How can an antibody grip a surface where aromatic side chains lie among acids and bases, across strands, helices and loops? Covering nonpolar atoms is favorable, but polar groups stripped of water need new partners. The target here is a HicB-like antitoxin domain-containing protein from Companilactobacillus mishanensis.

Target sequence: MKAVYPVTMIKCDRDYSPYYINIPDFDFSFHAENIVDAMETARQNICKRIMKLNREGKVIPKSNSIIPTTYQSDIITLIDIDTDKYLNLPEKKRFKVMF

Starting antibody Fv: VH: EVKLEESGGGLVQPGGSMKLSCAASGFDFDLYAMDWVRQSPEKGLEWVAEIQFEGTGGAIHYAESVKGRFTVSRDDSKSSVYLQMNSLRAEDTGIYYCSGGQTRYWGQGTLVTVSA VL: QVVLTQSPGIMSASPGEKVTITCSASSSVIKVYWFQQKPGTSPKLWIYSTSKLASGVPARFRGSGSGTSYSLTISRMEAEDAATYYCQQSFFRRRTFGGGTKLEIK

All structures and outcomes below come from computation, so they are plausible forecasts that no experiment has checked. Antibody residues are marked heavy or light and numbered sequentially along each chain; other residues belong to the target. Each step modifies, and is compared with, the best design so far.

## Step 1

The starting antibody has no reliably modelled position on the target, so its contacts are unknown. What follows from heavy Q52N/Q102H with light R94Y?

Prediction: The variant ranks lower and is dropped. Its placement is also uncertain, so contacts offer no explanation.

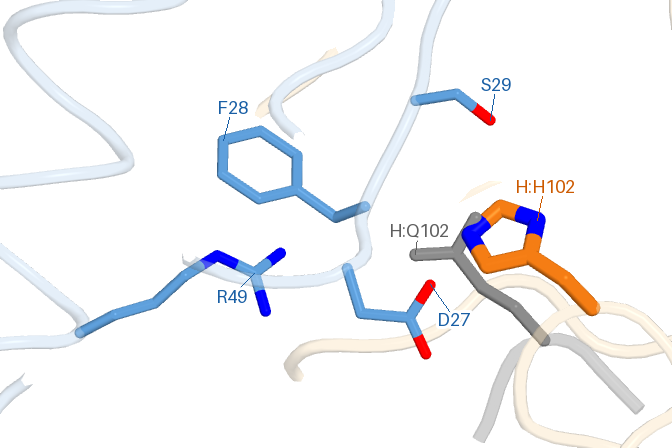
Heavy Q102H is shown with target D27, F28, S29 and R49, with the old side chain gray, the new one orange and target residues blue. In every panel, a dashed line is a polar contact in that particular model; some don't hold up in repeat predictions, and the text doesn't count them.

## Step 2

Light K31R/R93Y keeps one positive charge and trades another for a ring, again without known contacts. How does it fare?

Prediction: It ranks worse, still without a dependable binding geometry. The starting design stays.

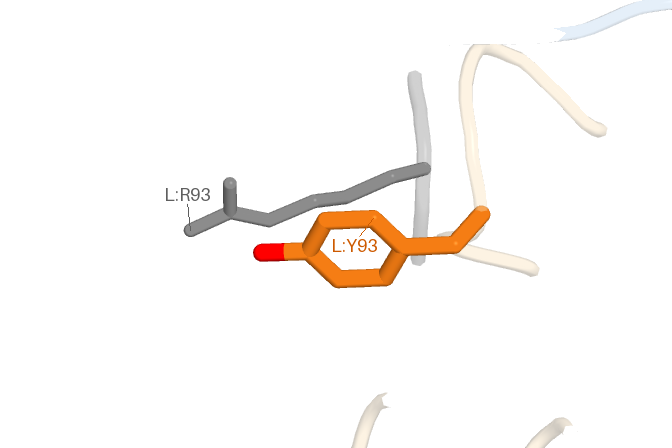
Light R93Y is shown with the old binder overlaid on the new pose and no target residue in range.

## Step 3

Heavy Y32F removes a hydroxyl and light S90W adds bulk, neither at a position with established partners. What is the effect?

Prediction: Predicted affinity falls, and both are discarded. The interface remains too uncertain to say why.

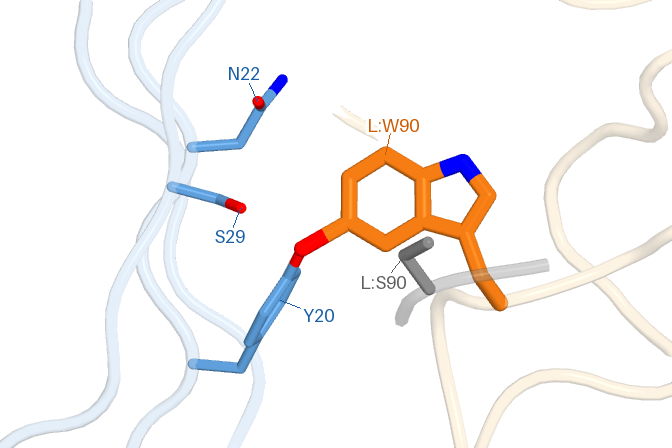
Light S90W is shown with target Y20, N22 and S29.

## Step 4

Heavy G57S and light S90D introduce a hydroxyl in CDR-H2 and a carboxylate in CDR-L3, where contacts are still undefined. What happens?

Prediction: The pair is predicted to stabilize the complex and is kept. Heavy S57 lies against E33 and hydrogen-bonds to D37, while light D90 rests against Y20 and hydrogen-bonds to it. These polar anchors may help fix the orientation, though their separate contributions are unknown.

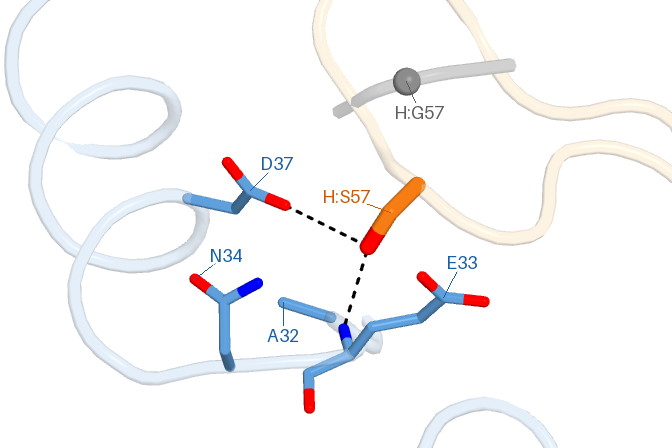
Heavy G57S is shown with target A32, E33, N34 and D37, the old binder overlaid on the new pose.

## Step 5

Heavy T56 grazes T41, light I30 contacts I10, and light R93 meets D15 and H31, with a backbone hydrogen bond to D15. How does heavy T56P with light I30V/R93Y compare?

Prediction: It ranks higher, and all three carry forward. Heavy P56 sits against helix residues D37, E40 and Q44, light V30 meets Y20 and Y71, and light Y93 retains H31. Heavy S57 shifts toward F30 and T41. A closer helix fit may outweigh heavy D28's new proximity to the like-charged E56.

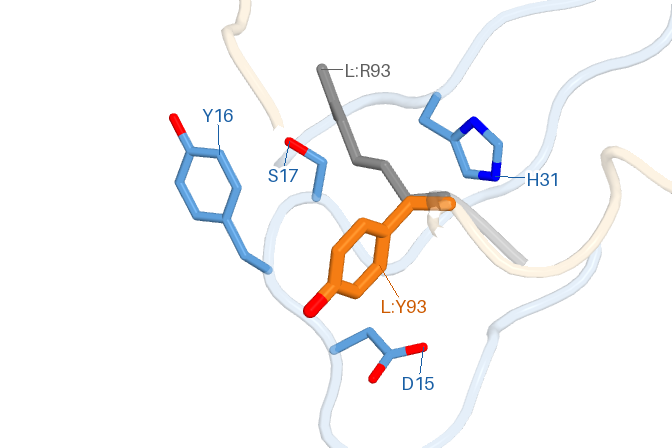
Light R93Y is shown with target D15, Y16, S17 and H31.

## Step 6

Heavy F53 touches F28, T41 and N45; heavy S57 nestles among F30, A32 and T41, hydrogen-bonding to T41; light F92 brushes H31. What does heavy F53V/S57E with light F92I do?

Prediction: Predicted affinity falls sharply, and the set is rejected. Neither heavy position holds a lasting contact, and light I92 only skims C12, R14 and H31. Valine probably cannot replace the ring, while glutamate may be too large and too negative near D37.

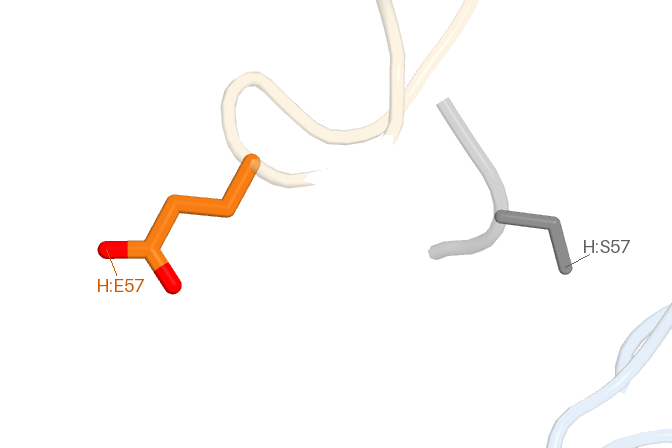
Heavy S57E is shown with the old binder overlaid on the new pose and no target residue in range.

## Step 7

Neither heavy D30 in CDR-H1 nor light R95 in CDR-L3 touches the target consistently. What comes of heavy D30E with light R95Y?

Prediction: The design ranks worse and is set aside. Heavy E30 finds no partner and light Y95 just reaches H31, which leaves the decline unexplained.

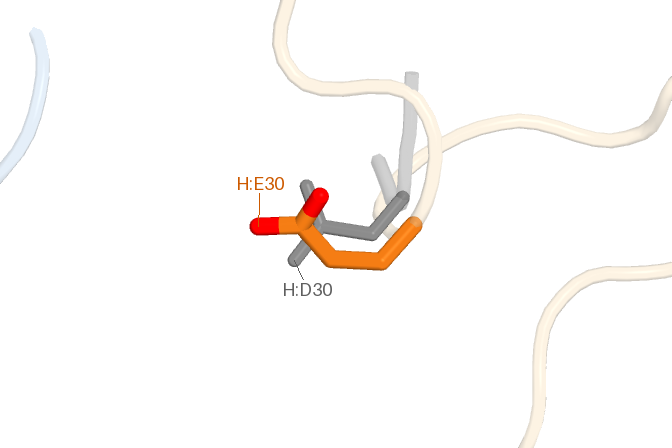
Heavy D30E is shown with no target residue near enough to draw.

## Step 8

Heavy Y32 hydrogen-bonds to R49, light V30 contacts Y20 and Y71, and light framework residue Y48 lies against D27. How does heavy Y32Q with light V30A/Y48R perform?

Prediction: It is predicted to impair binding and is not kept. Heavy Q32 and light A30 lose their partners. Light R48 forms a salt bridge to D27, but light K52 loses its own, so the charge pair seems merely to move.

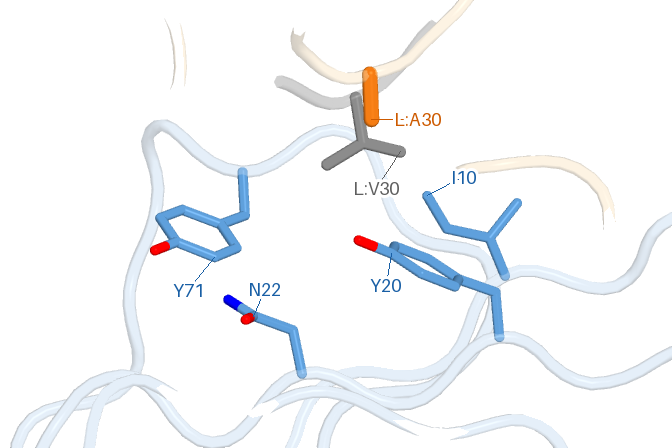
Light V30A is shown with target I10, Y20, N22 and Y71.

## Step 9

Heavy G58 has no regular partner, and light F92 only brushes H31. What if both become tyrosine, through heavy G58Y and light F92Y?

Prediction: Predicted affinity rises, and both stay. Light Y92 settles against C12 and R14, a loop whose polar surroundings may suit its hydroxyl. Heavy Y58 makes no lasting contact, but heavy Y32 gains F28 and heavy Q102 gains S29, so an indirect contribution is possible.

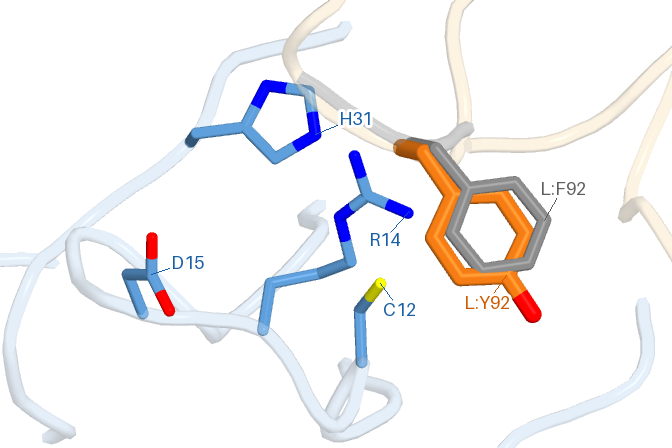
Light F92Y is shown with target C12, R14, D15 and H31.

## Step 10

Light R94 skims R14 and D15, while light R95 has no steady partner. What is expected of light R94P/R95Y?

Prediction: The pair ranks better and is adopted. Light Y95 lies against H31, and heavy H61 gains a hydrogen bond to S17. Light P94 stays off the target but may stiffen CDR-L3. Light R95Y also appeared in step 7's decline, so its companion substitution or background evidently matters.

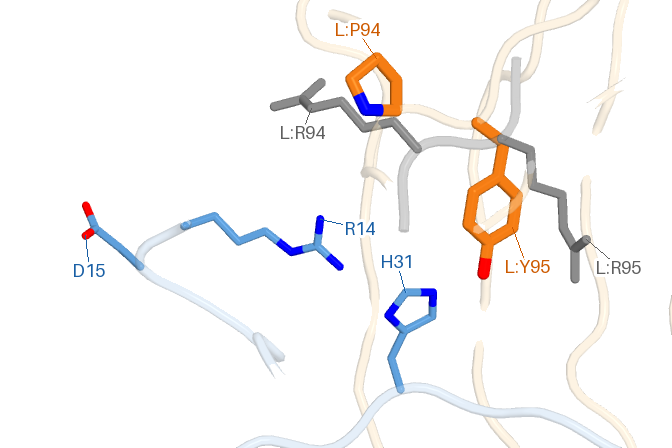
Light R94P/R95Y is shown with target R14, D15 and H31.

## Step 11

Heavy Q52 grazes F30 and H31, heavy T103 has no consistent contact, and light K31 touches Y71 and hydrogen-bonds to N22 and S29. Where does heavy Q52S/T103F with light K31N land?

Prediction: It is predicted to improve binding and becomes the best design so far. Light N31 hydrogen-bonds to Y20, while neither new heavy residue engages the target. Hydrogen bonds also appear from heavy S57 to D37's backbone, light S27 to R14, and light Y48 to D27, suggesting the whole interface settles more favorably.

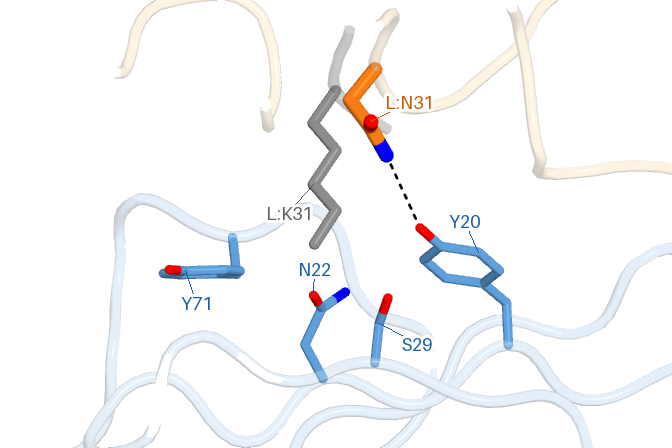
Light K31N is shown with target Y20, N22, S29 and Y71.

## Step 12

Heavy S57 contacts F30, A32 and T41, hydrogen-bonding to T41 and D37's backbone; light Y95 leans on H31. What happens on restoring the originals with heavy S57G and light Y95R?

Prediction: The reversal ranks lower and is abandoned. Heavy G57 keeps only its backbone bond to T41, and light R95 scarcely reaches H31. The missing hydroxyl, the missing ring or both could be responsible.

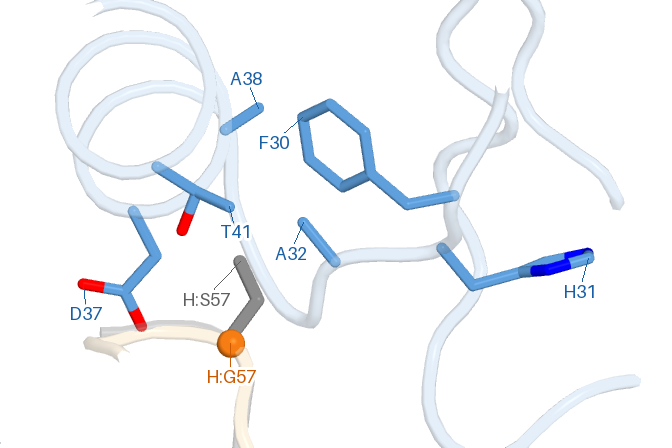
Heavy S57G is shown with target F30, H31, A32, D37, A38 and T41.

## Step 13

Heavy Y32 lies against F28 and R49, hydrogen-bonding to the latter. Light Y93 meets D15 and H31, its backbone bonding to D15. How do heavy Y32H and light Y93M compare?

Prediction: They are predicted to destabilize the complex, so both tyrosines remain. Heavy H32 only grazes R49, perhaps lacking tyrosine's reach. Light M93 touches R14 and H31 but loses D15.

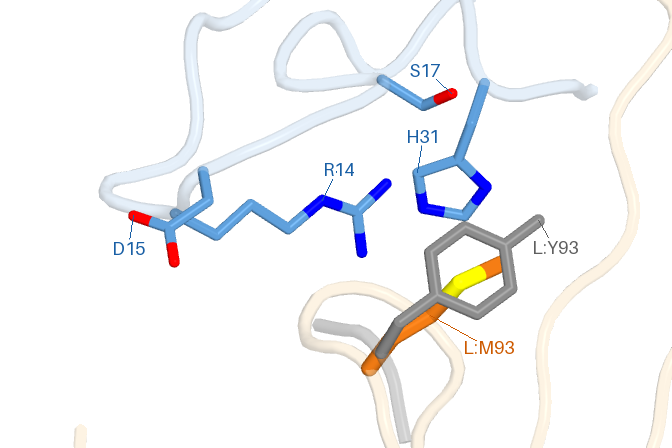
Light Y93M is shown with target R14, D15, S17 and H31.

## Step 14

Heavy P56 rests on D37, E40, T41 and Q44, and light F91 covers I10, C12 and Y20. What results from heavy P56K with light F91L?

Prediction: The variant ranks worse and is dropped. Light L91 keeps those partners and adds a backbone bond to R14. Heavy K56 forms a salt bridge to D37 but takes over F30 and A32 from heavy S57, and this rearrangement may cost more than the charge pair gains.

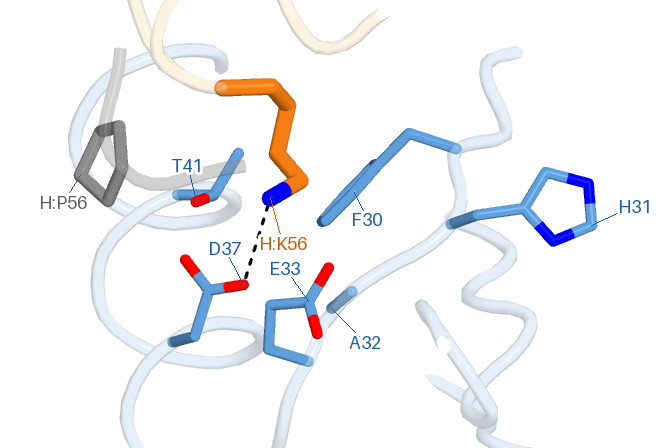
Heavy P56K is shown with target F30, H31, A32, E33, D37 and T41, the old binder overlaid on the new pose.

## Step 15

Heavy S57 is hydrogen-bonded between strand and helix, while heavy R104 in CDR-H3 lightly touches D27. What does heavy S57I/R104L bring?

Prediction: Predicted affinity drops steeply, and the pair is rejected. Neither new residue holds the target, and heavy P56 loses E40 and Q44. Isoleucine probably crowds a tight polar niche, although losing arginine near D27 may also contribute.

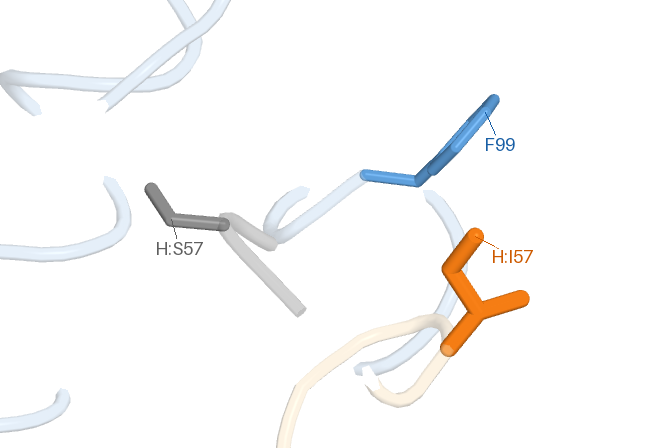
Heavy S57I is shown with target F99, the old binder overlaid on the new pose.

## What the target favors

The best design overall comes from step 11. It ranks far higher than the start and has a confidently modelled interface.

Final sequence: VH: EVKLEESGGGLVQPGGSMKLSCAASGFDFDLYAMDWVRQSPEKGLEWVAEISFEGPSYAIHYAESVKGRFTVSRDDSKSSVYLQMNSLRAEDTGIYYCSGGQFRYWGQGTLVTVSA VL: QVVLTQSPGIMSASPGEKVTITCSASSSVVNVYWFQQKPGTSPKLWIYSTSKLASGVPARFRGSGSGTSYSLTISRMEAEDAATYYCQQDFYYPYTFGGGTKLEIK

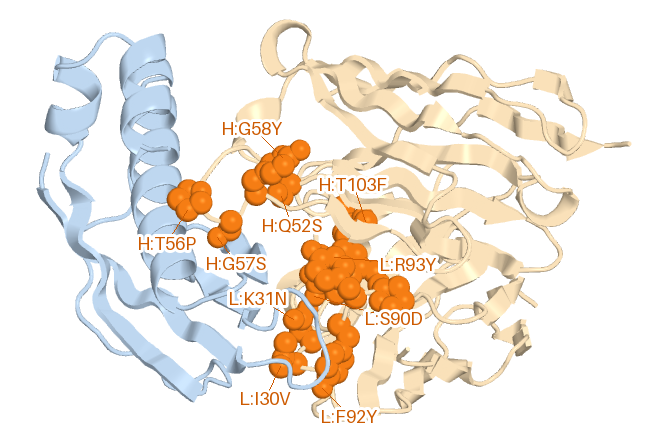
The final complex shows the target in pale blue, the binder in pale orange and side chains changed from the start as orange spheres.

Since substitutions came in groups, individual preferences remain inferences. Along the helix, the predictions favor proline at heavy 56 and a small hydroxyl-bearing serine at heavy 57, reaching D37 and T41. Aromatic heavy F53 covers F28 and F30, heavy Y32 spans F28 and R49, and polar heavy Q102 hydrogen-bonds to S29.

Around Y20, they favor nonpolar light V30 and F91 alongside hydrogen-bonding light N31 and D90. Tyrosines at light 92, 93 and 95 suit the C12 to D15 loop and H31, while light Y48 and positively charged light K52 serve D27.

The predictions argue against bulky or acidic residues at heavy 57, shrinking the contacting rings, and adding salt bridges that displace existing contacts.